# Reading a charged, greasy toxin surface with an antibody

How does an antibody hold a surface where positive charges sit beside oily patches and a histidine? The target is a bacterial type II toxin-antitoxin system toxin of the RelE/ParE family. The binder is an antibody Fv, with heavy chain HC and light chain LC. It must pair charges, cover hydrophobic side chains and satisfy polar groups, all at once.

The structures and outcomes here, however reasonable they look, are computed, not measured.

Target sequence: MKVVWSPLALQKLGDAAEFISLDNPVAAEHWVNEVFDKTDLLSSMPEMGRMVPELPHTNYREILFGHYRIIYSLSHEIRVLTVRSCRQILTESDV

Starting design: VH: EVKLLESGPGLVQPSQTLSLTCTVSGFSLTNREVSWVRQPPGKGLEWIAAIRHDGKKLYNSALKSRLSINRDTSKSQVFLKMNSLQTEDTAIYFCTRSGINEFIDYWGPGTMVTVSS VL: DIQMTQSPPSLSASLGDKVTITCQASQDVLNVLAWYQQKPGKAPRQLIRYISELELGTPSRFSGSGSGRDFSFSISNVASEDIASYYCLQDLDKITFGAGTKLEIK

Predicted structure:
């Protein structure tokens, strides 16, 4: 099953990487690579993420990685919807 | 090199206001969160307050009515005030740093505050 | 605020023992849970982040596990240098420490 990144998710990943690079550019590159490595596992383990508790009526799941939540939908394909800090309030409009 | 250094009065009397300063070097306050953590002698760690990279202030709810945290980013200083001191406020007060969305990674040496008549 | 209930408050172990410390959060803290070690007269040091990830320089005899609200920290093959107080910490938004566990060697 193919993992597809939405434009929003790529933008949020880039925003987070930019913040990390202010502190340590090498750490930012490693962080981005680890996020892709983690989400690539969804191709073989599509249900590895937990259901998003704030959005119980959706098919959205999340992988927890560091202080970040990686939110994806599971239907006929795996679609990474957004990447958010655990400190950000999550609503349906954020996906 | 990252450094945090606390300074404060040492001995204060009950009902007075505590004023603590954390002077930091090796990083910008606009890129990191600074927290105050205290430890009464022989007891555990208690988080008190934080000021985030963007200036958002957070307080321990049990202490919030007595606390004020502020910073001067141009002087690399963070300030903590605590009103209405009591003897149970006697503790070592630590200044700490964490990155955006990261755990505490640096601690100052701490400054002892004794509240006694 | 999120409460972290840590137990036991103290432990006495022999060299080579395995010891386990637990923390329970008053609500879901995701994976944002760390374990800190504080030796007498020193500032705390992080040993484990994100439940089970060992920090660089943390011996492999240390381990962490758990999820959601219930977490465990273990030291296998306890050594004399492990005499310290241990704290769980959650960092979802505000920081909360557990009350701590003093480890002594008998």
């Amino acid at each position: 099953m193919k993992v597809v990144w939405s434009p929003l998710a790529l933008q949020k990943l880039g925003d987070a990487a930019e913040f990390i690079s202010l502190d340590n550019p090498v750490a930012a590159e490693h962080w981005v690579n680890e996020v892709f490595d983690k989400t690539d596992l969804l191709s073989s383990m599509p249900e590895m993420g937990r259901m998003v508790p704030e959005l119980p009526h959706t098919n959205y799941r999340e992988i927890l990685f560091g202080h970040y939540r990686i939110i994806y939908s599971l239907s006929h394909e795996i679609r990474v919807l957004t990447v958010r800090s655990c400190r950000q309030i999550l609503t349906e409009s954020d996906v | 090199e990252v450094k945090l250094l606390e300074s404060g009065p040492g001995l204060v009397q009950p009902s007075q206001t505590l004023s603590l300063t954390c002077t930091v070097s090796g990083f910008s306050l606009t890129n990191r969160e600074v927290s105050w953590v205290r430890q009464p002698p022989g007891k555990g760690l208690e988080w008190i307050a934080a000021i985030r990279h963007d200036g958002k202030k957070l307080y321990n709810s049990a202490l919030k009515s007595r606390l004020s945290i502020n910073r001067d980013t141009s002087k690399s200083q963070v300030f903590l005030k605590m009103n209405s001191l009591q003897t149970e406020d006697t503790a070592i007060y630590f200044c700490t740093r964490s990155g955006i969305n990261e755990f505490i990674d640096y601690w100052g040496p701490g400054t002892m505050v004794t509240v006694s008549s | 605020d999120i409460q972290m209930t840590q137990s036991p408050p103290s432990l006495s172990a022999s060299l080579g023992d395995k010891v386990t410390i637990t923390c329970q959060a008053s609500q879901d803290v995701l994976n944002v849970l760390a374990w800190y070690q504080q030796k007498p007269g020193k500032a705390p040091r992080q040993l484990i982040r994100y439940i089970s990830e060992l920090e660089l320089g943390t011996p492999s005899r240390f381990s962490g596990s758990g999820s959601g609200r219930d977490f465990s920290f273990s030291i296998s093959n306890v050594a004399s240098e492990d005499i310290a107080s241990y704290y769980c910490l959650q960092d979802l938004d505000k920081i909360t420490f557990g009350a701590g566990t003093k480890l002594e060697i008998k």

Residues are numbered sequentially along each chain. At the start, HC Arg32 pairs with target Asp23, while HC Glu33 and LC Asp91 pair with target Arg87. LC Asp28 pairs with target Arg50. Around target His67, aromatic and polar binder residues crowd together. Each trial changes the parent, the best design so far.

## Trial 1: HC Phe103Ser

HC Phe103, in CDR-H3, packs against target His67. Can a small, polar serine stand in for it?

Result: It scores far below the parent, which stays. The model no longer places the complex confidently. Serine probably offers too little hydrophobic surface here.

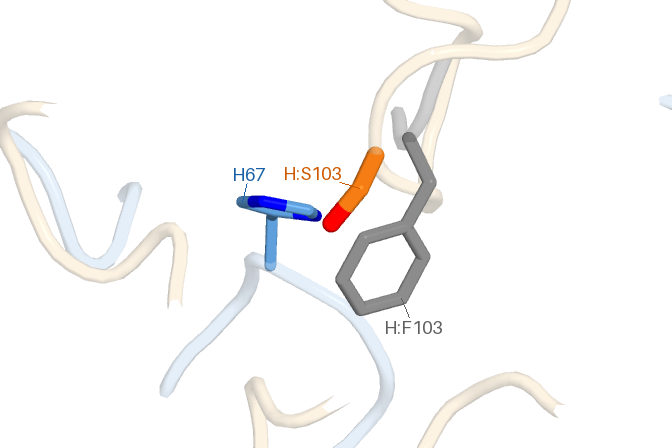
HC Phe103Ser beside target His67, with the old side chain gray, the new one orange and the target blue. These views use one predicted model apiece and draw its polar contacts as dashes; the discussion ignores those that don't recur across predictions.

## Trial 2: HC Asn101Ile

HC Asn101 packs on target His67 and Tyr68, hydrogen-bonds to Tyr68 and Ser85, and adds a backbone hydrogen bond to His67. What if its side chain becomes purely hydrophobic?

Result: This scores far below the parent, and no reliable pose emerges. Isoleucine's side chain cannot hydrogen-bond, which likely leaves polar target groups unsatisfied. The parent is unchanged.

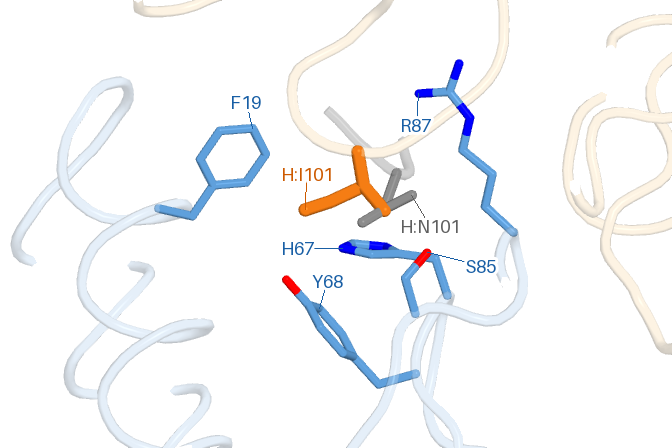
HC Asn101Ile near target Phe19, His67, Tyr68, Ser85 and Arg87.

## Trial 3: HC Glu102Arg / LC Tyr50Lys / LC Asp91Leu

HC Glu102 makes only marginal contact with target His67. LC Tyr50 packs on Gly66 and His67 and hydrogen-bonds to His67; LC Asp91 hydrogen-bonds to His67 and pairs with Arg87. Can all three change together?

Result: The trio lands far below the parent, without a trustworthy pose, and is dropped. Leucine cannot pair with Arg87, a plausible contributor, but the trial cannot separate the three.

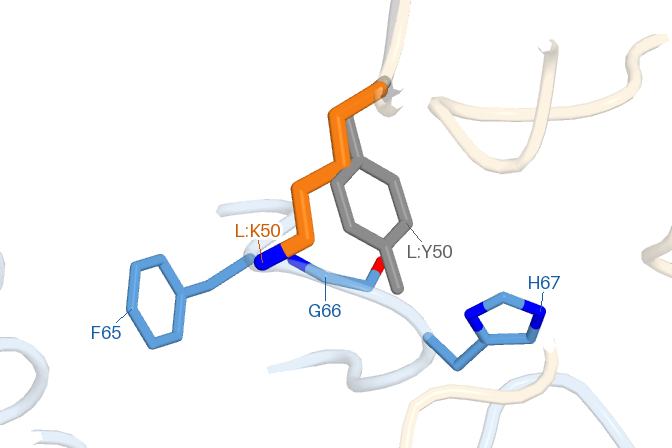
LC Tyr50Lys, laid onto the earlier pose, near target Phe65, Gly66 and His67.

## Trial 4: HC Arg52Ile / LC Asp28Ile / LC Asn31Ser

HC Arg52 packs on target Arg87 despite their like charges. LC Asp28 forms a salt bridge with Arg50, and LC Asn31 packs on Leu64 while its side chain hydrogen-bonds to the backbone of Gly66. Does trimming charge and size help?

Result: Again the score falls far below the parent, and the predicted placement is lost. Removing the charge opposite Arg50 may hurt, though the substitutions were not tested apart. None is kept.

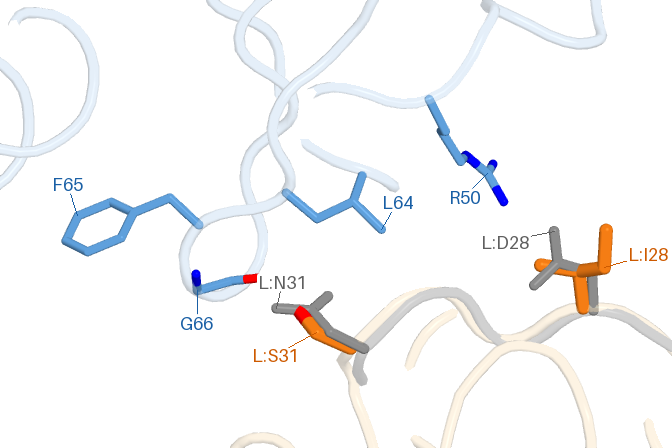
LC Asn31Ser and Asp28Ile, laid onto the earlier pose, near target Arg50, Leu64, Phe65 and Gly66.

## Trial 5: HC Arg32Tyr / LC Leu30Gln / LC Asn31Thr

HC Arg32 packs on target Asp23 and forms a salt bridge with it. LC Leu30 packs on Leu64, next to LC Asn31 with its Leu64 and Gly66 contacts. Can more neutral, polar side chains do these jobs?

Result: The design scores above the parent, and all three substitutions carry forward. HC Tyr32 replaces the salt bridge with a hydrogen bond to Asp23, LC Gln30 still packs on Leu64, and LC Thr31 keeps both of its predecessor's contacts. Such similar contacts do not explain the gain.

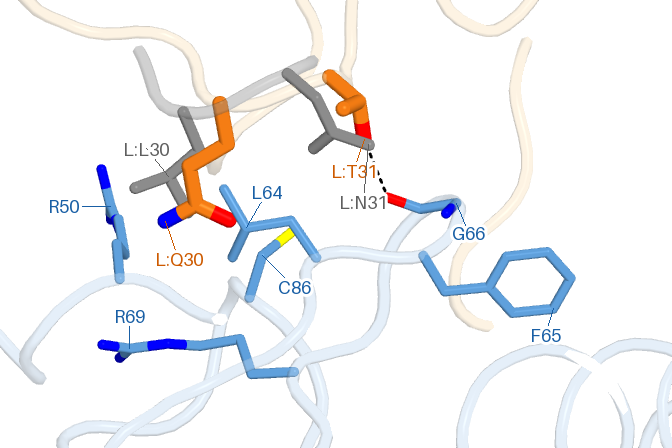
LC Leu30Gln and Asn31Thr near target Arg50, Leu64, Phe65, Gly66, Arg69 and Cys86.

## Trial 6: HC Asn101Ile / HC Glu102Tyr / LC Gln30Leu

HC Asn101 still has its hydrogen bonds and packing around target His67, Tyr68 and Ser85. HC Glu102 grazes His67 and Arg87, and LC Gln30 packs on Leu64. Would a greasier surface suit the site?

Result: The trio scores below the parent and is not kept. HC Ile101 now packs on Ile20 and Tyr68 but loses the hydrogen bonds, a likely cost. HC Tyr102 makes slight contact with Ala27 and His67, while LC Leu30 packs on Leu64 and Cys86.

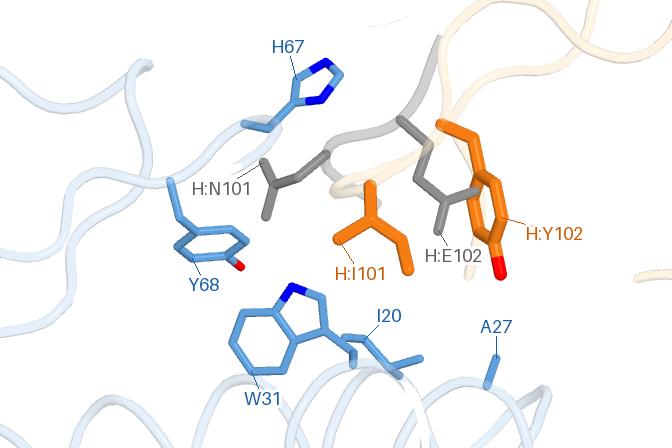
HC Asn101Ile and Glu102Tyr, with the old binder laid onto the new pose, near target Ile20, Ala27, Trp31, His67 and Tyr68.

## Trial 7: HC Asn31Phe

HC Asn31, in CDR-H1, just reaches target Leu22. Would a large aromatic ring make more of that hydrophobic neighbor?

Result: The score drops far below the parent, which stands, and the pose is no longer dependable. Phenylalanine is much bulkier than asparagine and may not fit.

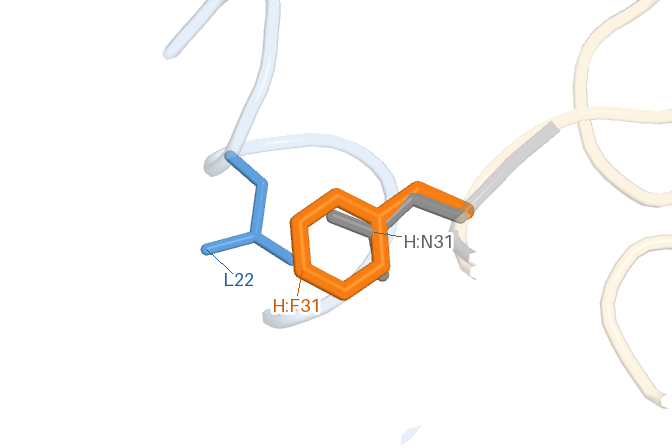
HC Asn31Phe, laid onto the earlier pose, near target Leu22.

## Trial 8: HC Asn101Asp / HC Glu102Ser / LC Gln30Leu

HC Asn101 anchors to target His67, Tyr68 and Ser85, HC Glu102 brushes His67 and Arg87, and LC Gln30 covers Leu64. Can aspartate, close in shape to asparagine but charged, take over at 101?

Result: This combination scores below the parent and goes no further. HC Asp101 keeps every listed contact, and HC Ser102 gains a backbone hydrogen bond to Arg87. LC Leu30 shifts to Arg69 and Cys86, and HC Arg52 stops packing on Arg87. The contacts do not settle which change matters.

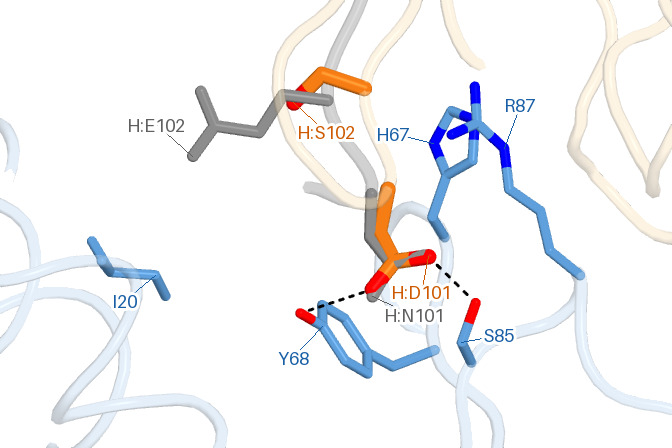
HC Asn101Asp and Glu102Ser near target Ile20, His67, Tyr68, Ser85 and Arg87.

## Trial 9: HC Arg97Tyr

HC Arg97 lies in CDR-H3 but has no steady contact with the target. Is it therefore free to change?

Result: Tyrosine here scores far below the parent, with no secure pose, so Arg97 remains. Target contacts cannot explain this; the residue may matter within the antibody itself.

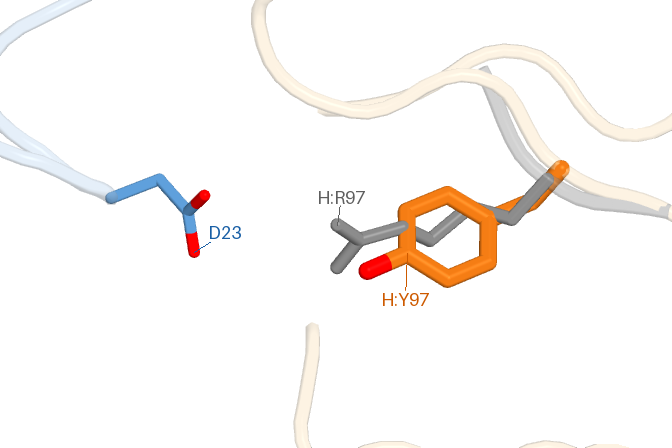
HC Arg97Tyr, laid onto the earlier pose, with target Asp23.

## Trial 10: LC Leu92Met

LC Leu92, in CDR-L3, packs on target Cys86. Does another hydrophobic side chain, longer and more flexible, do as well?

Result: Methionine scores above the parent and is carried forward. It packs on the same Cys86, so the contact itself does not reveal why; its flexibility may ease the fit.

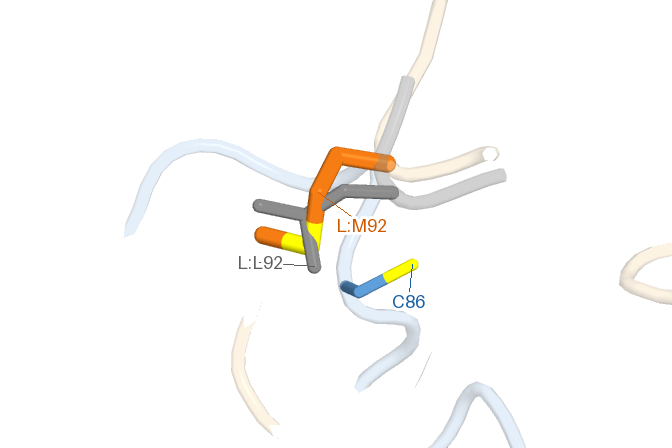
LC Leu92Met against target Cys86.

## Trial 11: HC Arg52Gln / LC Asp28Gln / LC Tyr50Thr

HC Arg52 packs on like-charged target Arg87, LC Asp28 pairs with Arg50, and LC Tyr50 packs on Gly66 and His67 while hydrogen-bonding to His67. Can neutral, smaller groups replace them?

Result: The parent stays, as the trio scores far below it and the pose loses confidence. Glutamine lacks the charge to pair with Arg50, a possible factor among three untested separately.

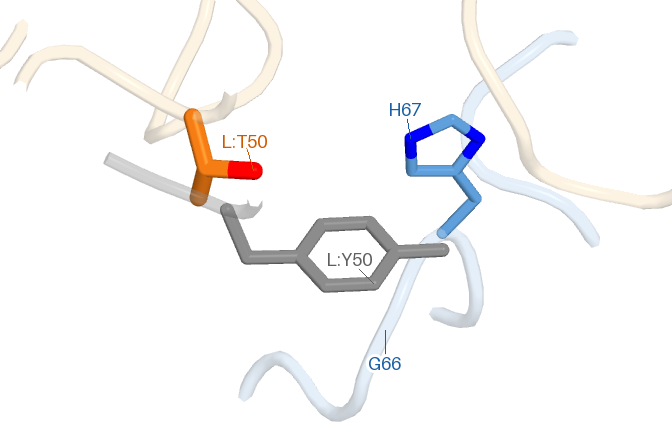
LC Tyr50Thr near target Gly66 and His67.

## Trial 12: HC Asn101Thr / HC Phe103Pro / LC Thr31Asn

HC Asn101 bonds and packs around target His67, Tyr68 and Ser85, and HC Phe103 packs on His67. LC Thr31 touches Leu64 and the Gly66 backbone; asparagine was its starting residue. How does the site take this mix?

Result: Far below the parent, with no firm pose; nothing is kept. Without reliable new contacts, the loss cannot be assigned to any one substitution.

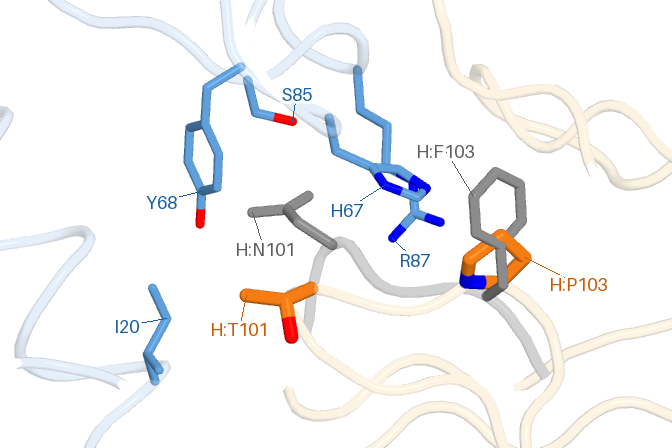
HC Asn101Thr and Phe103Pro, laid onto the earlier pose, near target Ile20, His67, Tyr68, Ser85 and Arg87.

## Trial 13: HC Tyr32Lys / HC Ile100Gln / HC Phe103Ile

HC Tyr32 packs on and hydrogen-bonds to target Asp23, HC Ile100 packs on Phe19, and HC Phe103 packs on His67. What happens when charge, polarity and size all shift?

Result: The trio scores above the parent, and all three carry forward. HC Lys32 forms a salt bridge with Asp23, where opposite charge probably helps. HC Gln100 still packs on Phe19 and gains a backbone hydrogen bond to His67, while HC Ile103 only skims His67. Nearby, HC His53 now packs on Phe19, HC Asn31 no longer packs on Leu22, and HC Asn101 loses its backbone bond to, and packing on, His67.

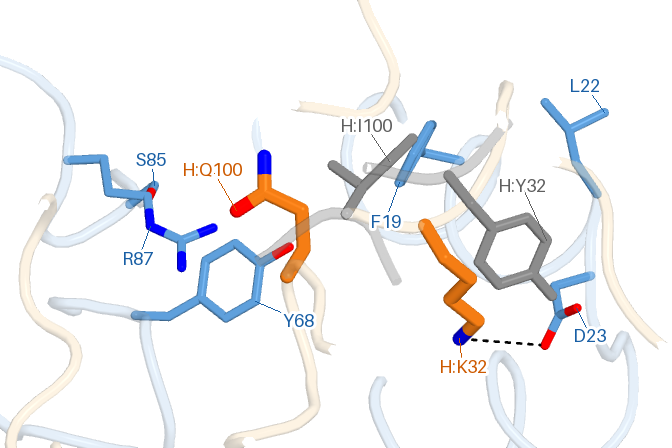
HC Ile100Gln and Tyr32Lys near target Phe19, Leu22, Asp23, Tyr68, Ser85 and Arg87.

## Trial 14: HC His53Tyr / HC Gln100Ile / LC Val32Leu

HC His53 and HC Gln100 both pack on target Phe19, the latter with a backbone hydrogen bond to His67. LC Val32 packs on His67 and Cys86. Would more hydrophobic bulk improve the cover?

Result: It scores far below the parent, which is retained. HC Tyr53 still packs on Phe19; HC Ile100 keeps its contacts and adds Tyr68; LC Leu32 loses Cys86. So small a change in contacts does not account for so large a drop.

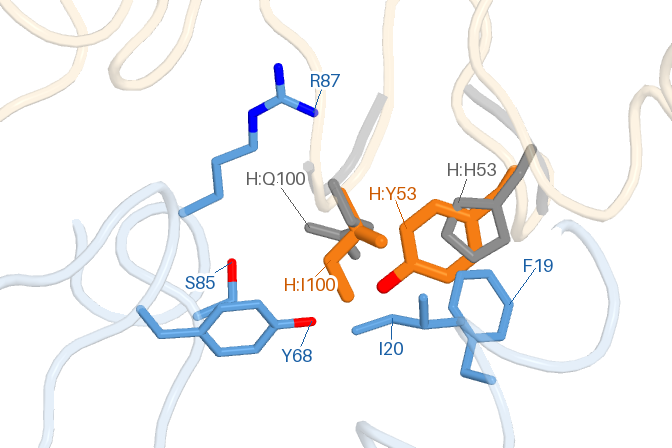
HC Gln100Ile and His53Tyr near target Phe19, Ile20, Tyr68, Ser85 and Arg87.

## Trial 15: LC Met92Tyr

LC Met92 packs on target Cys86. Can an aromatic ring fill the same place?

Result: Tyrosine scores far below the parent, so methionine stays. The Cys86 contact survives, but the bulkier, stiffer ring may fit poorly.

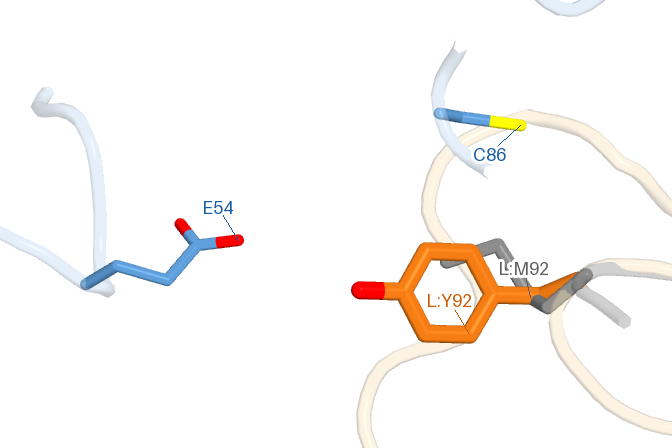
LC Met92Tyr near target Glu54 and Cys86.

## Trial 16: LC Tyr50Arg

LC Tyr50 packs on target Gly66 and His67 and hydrogen-bonds to His67. Can a long, charged side chain replace the ring?

Result: Arginine scores far below the parent and leaves no convincing pose, so Tyr50 stays. Losing the aromatic surface beside His67 is a likely reason.

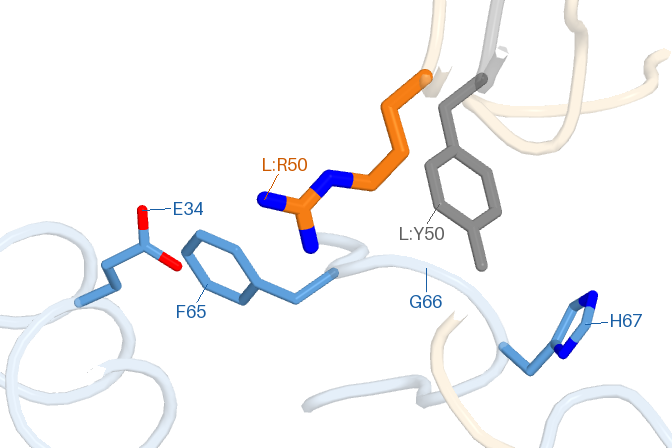
LC Tyr50Arg near target Glu34, Phe65, Gly66 and His67.

## Trial 17: HC Ile103Trp

HC Ile103 makes only light contact with target His67. Does a much larger aromatic group gain from reaching further?

Result: Tryptophan does pack on His67, yet it scores far below the parent and is not kept. Its bulk may cost more than the added contact returns.

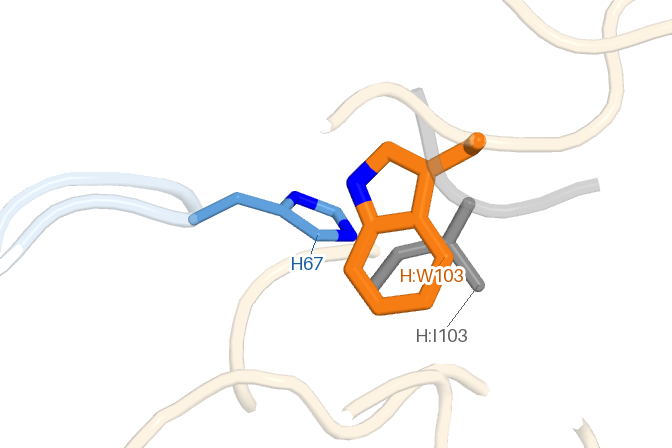
HC Ile103Trp beside target His67.

## Trial 18: HC Arg52Gln / HC Asn101Phe / LC Asp91Tyr

HC Arg52 packs on target Arg87, and HC Asn101 now has only faint contact with Ile20, Trp31, His67 and Tyr68. LC Asp91 hydrogen-bonds to His67 and pairs with Arg87. Can neutral and aromatic groups take these places?

Result: The combination scores far below the parent, and its pose is not credible. Tyrosine cannot supply the negative charge facing Arg87, which may contribute. The parent stands.

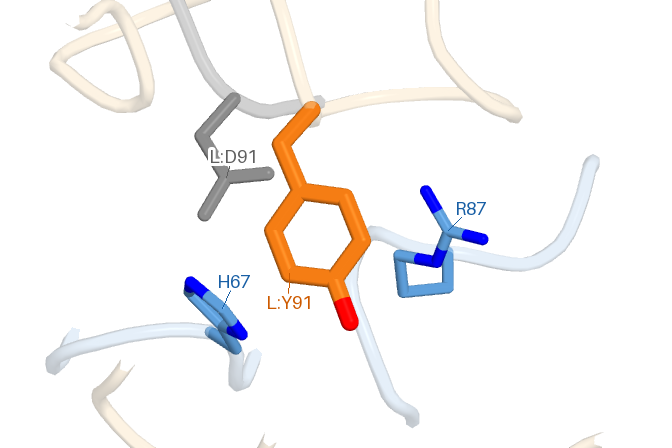
LC Asp91Tyr near target His67 and Arg87.

## The design that emerges

The best design is the one from Trial 13. It differs from the start by HC Arg32Lys, Ile100Gln and Phe103Ile, and LC Leu30Gln, Asn31Thr and Leu92Met. It scores far above the start, with a confident predicted interface.

Final design: VH: EVKLLESGPGLVQPSQTLSLTCTVSGFSLTNKEVSWVRQPPGKGLEWIAAIRHDGKKLYNSALKSRLSINRDTSKSQVFLKMNSLQTEDTAIYFCTRSGQNEIIDYWGPGTMVTVSS VL: DIQMTQSPPSLSASLGDKVTITCQASQDVQTVLAWYQQKPGKAPRQLIRYISELELGTPSRFSGSGSGRDFSFSISNVASEDIASYYCLQDMDKITFGAGTKLEIK

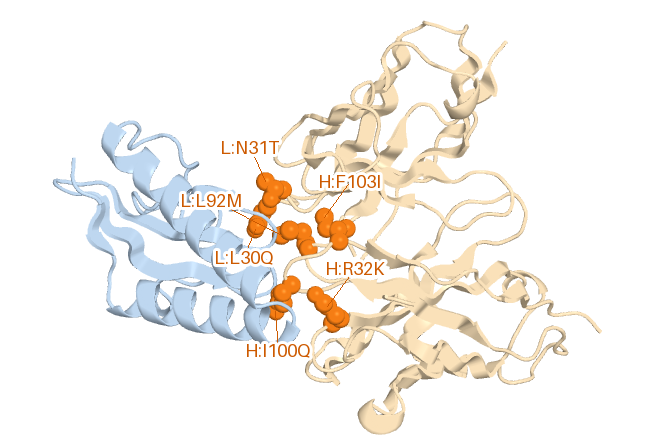
The whole final complex, target pale blue and binder pale orange, with the side chains that differ from the start as orange spheres.

## What this target wants from a binder

The predictions favor matching charge with charge. Acidic HC Glu33 and LC Asp91 face target Arg87, and LC Asp28 faces Arg50. Replacing either LC aspartate with a neutral residue goes badly, though only ever alongside other substitutions; Glu33 is never tested. At HC 32, facing Asp23, lysine sits in the best design, but tyrosine also serves in an earlier parent.

Around His67, keep LC Tyr50: arginine fails alone, and lysine and threonine fail in combinations. HC Asn101 also looks worth keeping, since no replacement helps, although only isoleucine is tested by itself. At HC 103, a mid-sized hydrophobic residue looks safest; serine and tryptophan each fail alone.

On the light chain, methionine at 92 suits Cys86 better than leucine or tyrosine. Threonine at 31 preserves the contacts with Leu64 and Gly66, and glutamine at 30 is compatible with Leu64, but their separate effects are unknown.

Avoid adding bulk just to gain contact, as at HC 31 and 103, and do not assume that a residue without target contacts, such as HC Arg97, is free to change.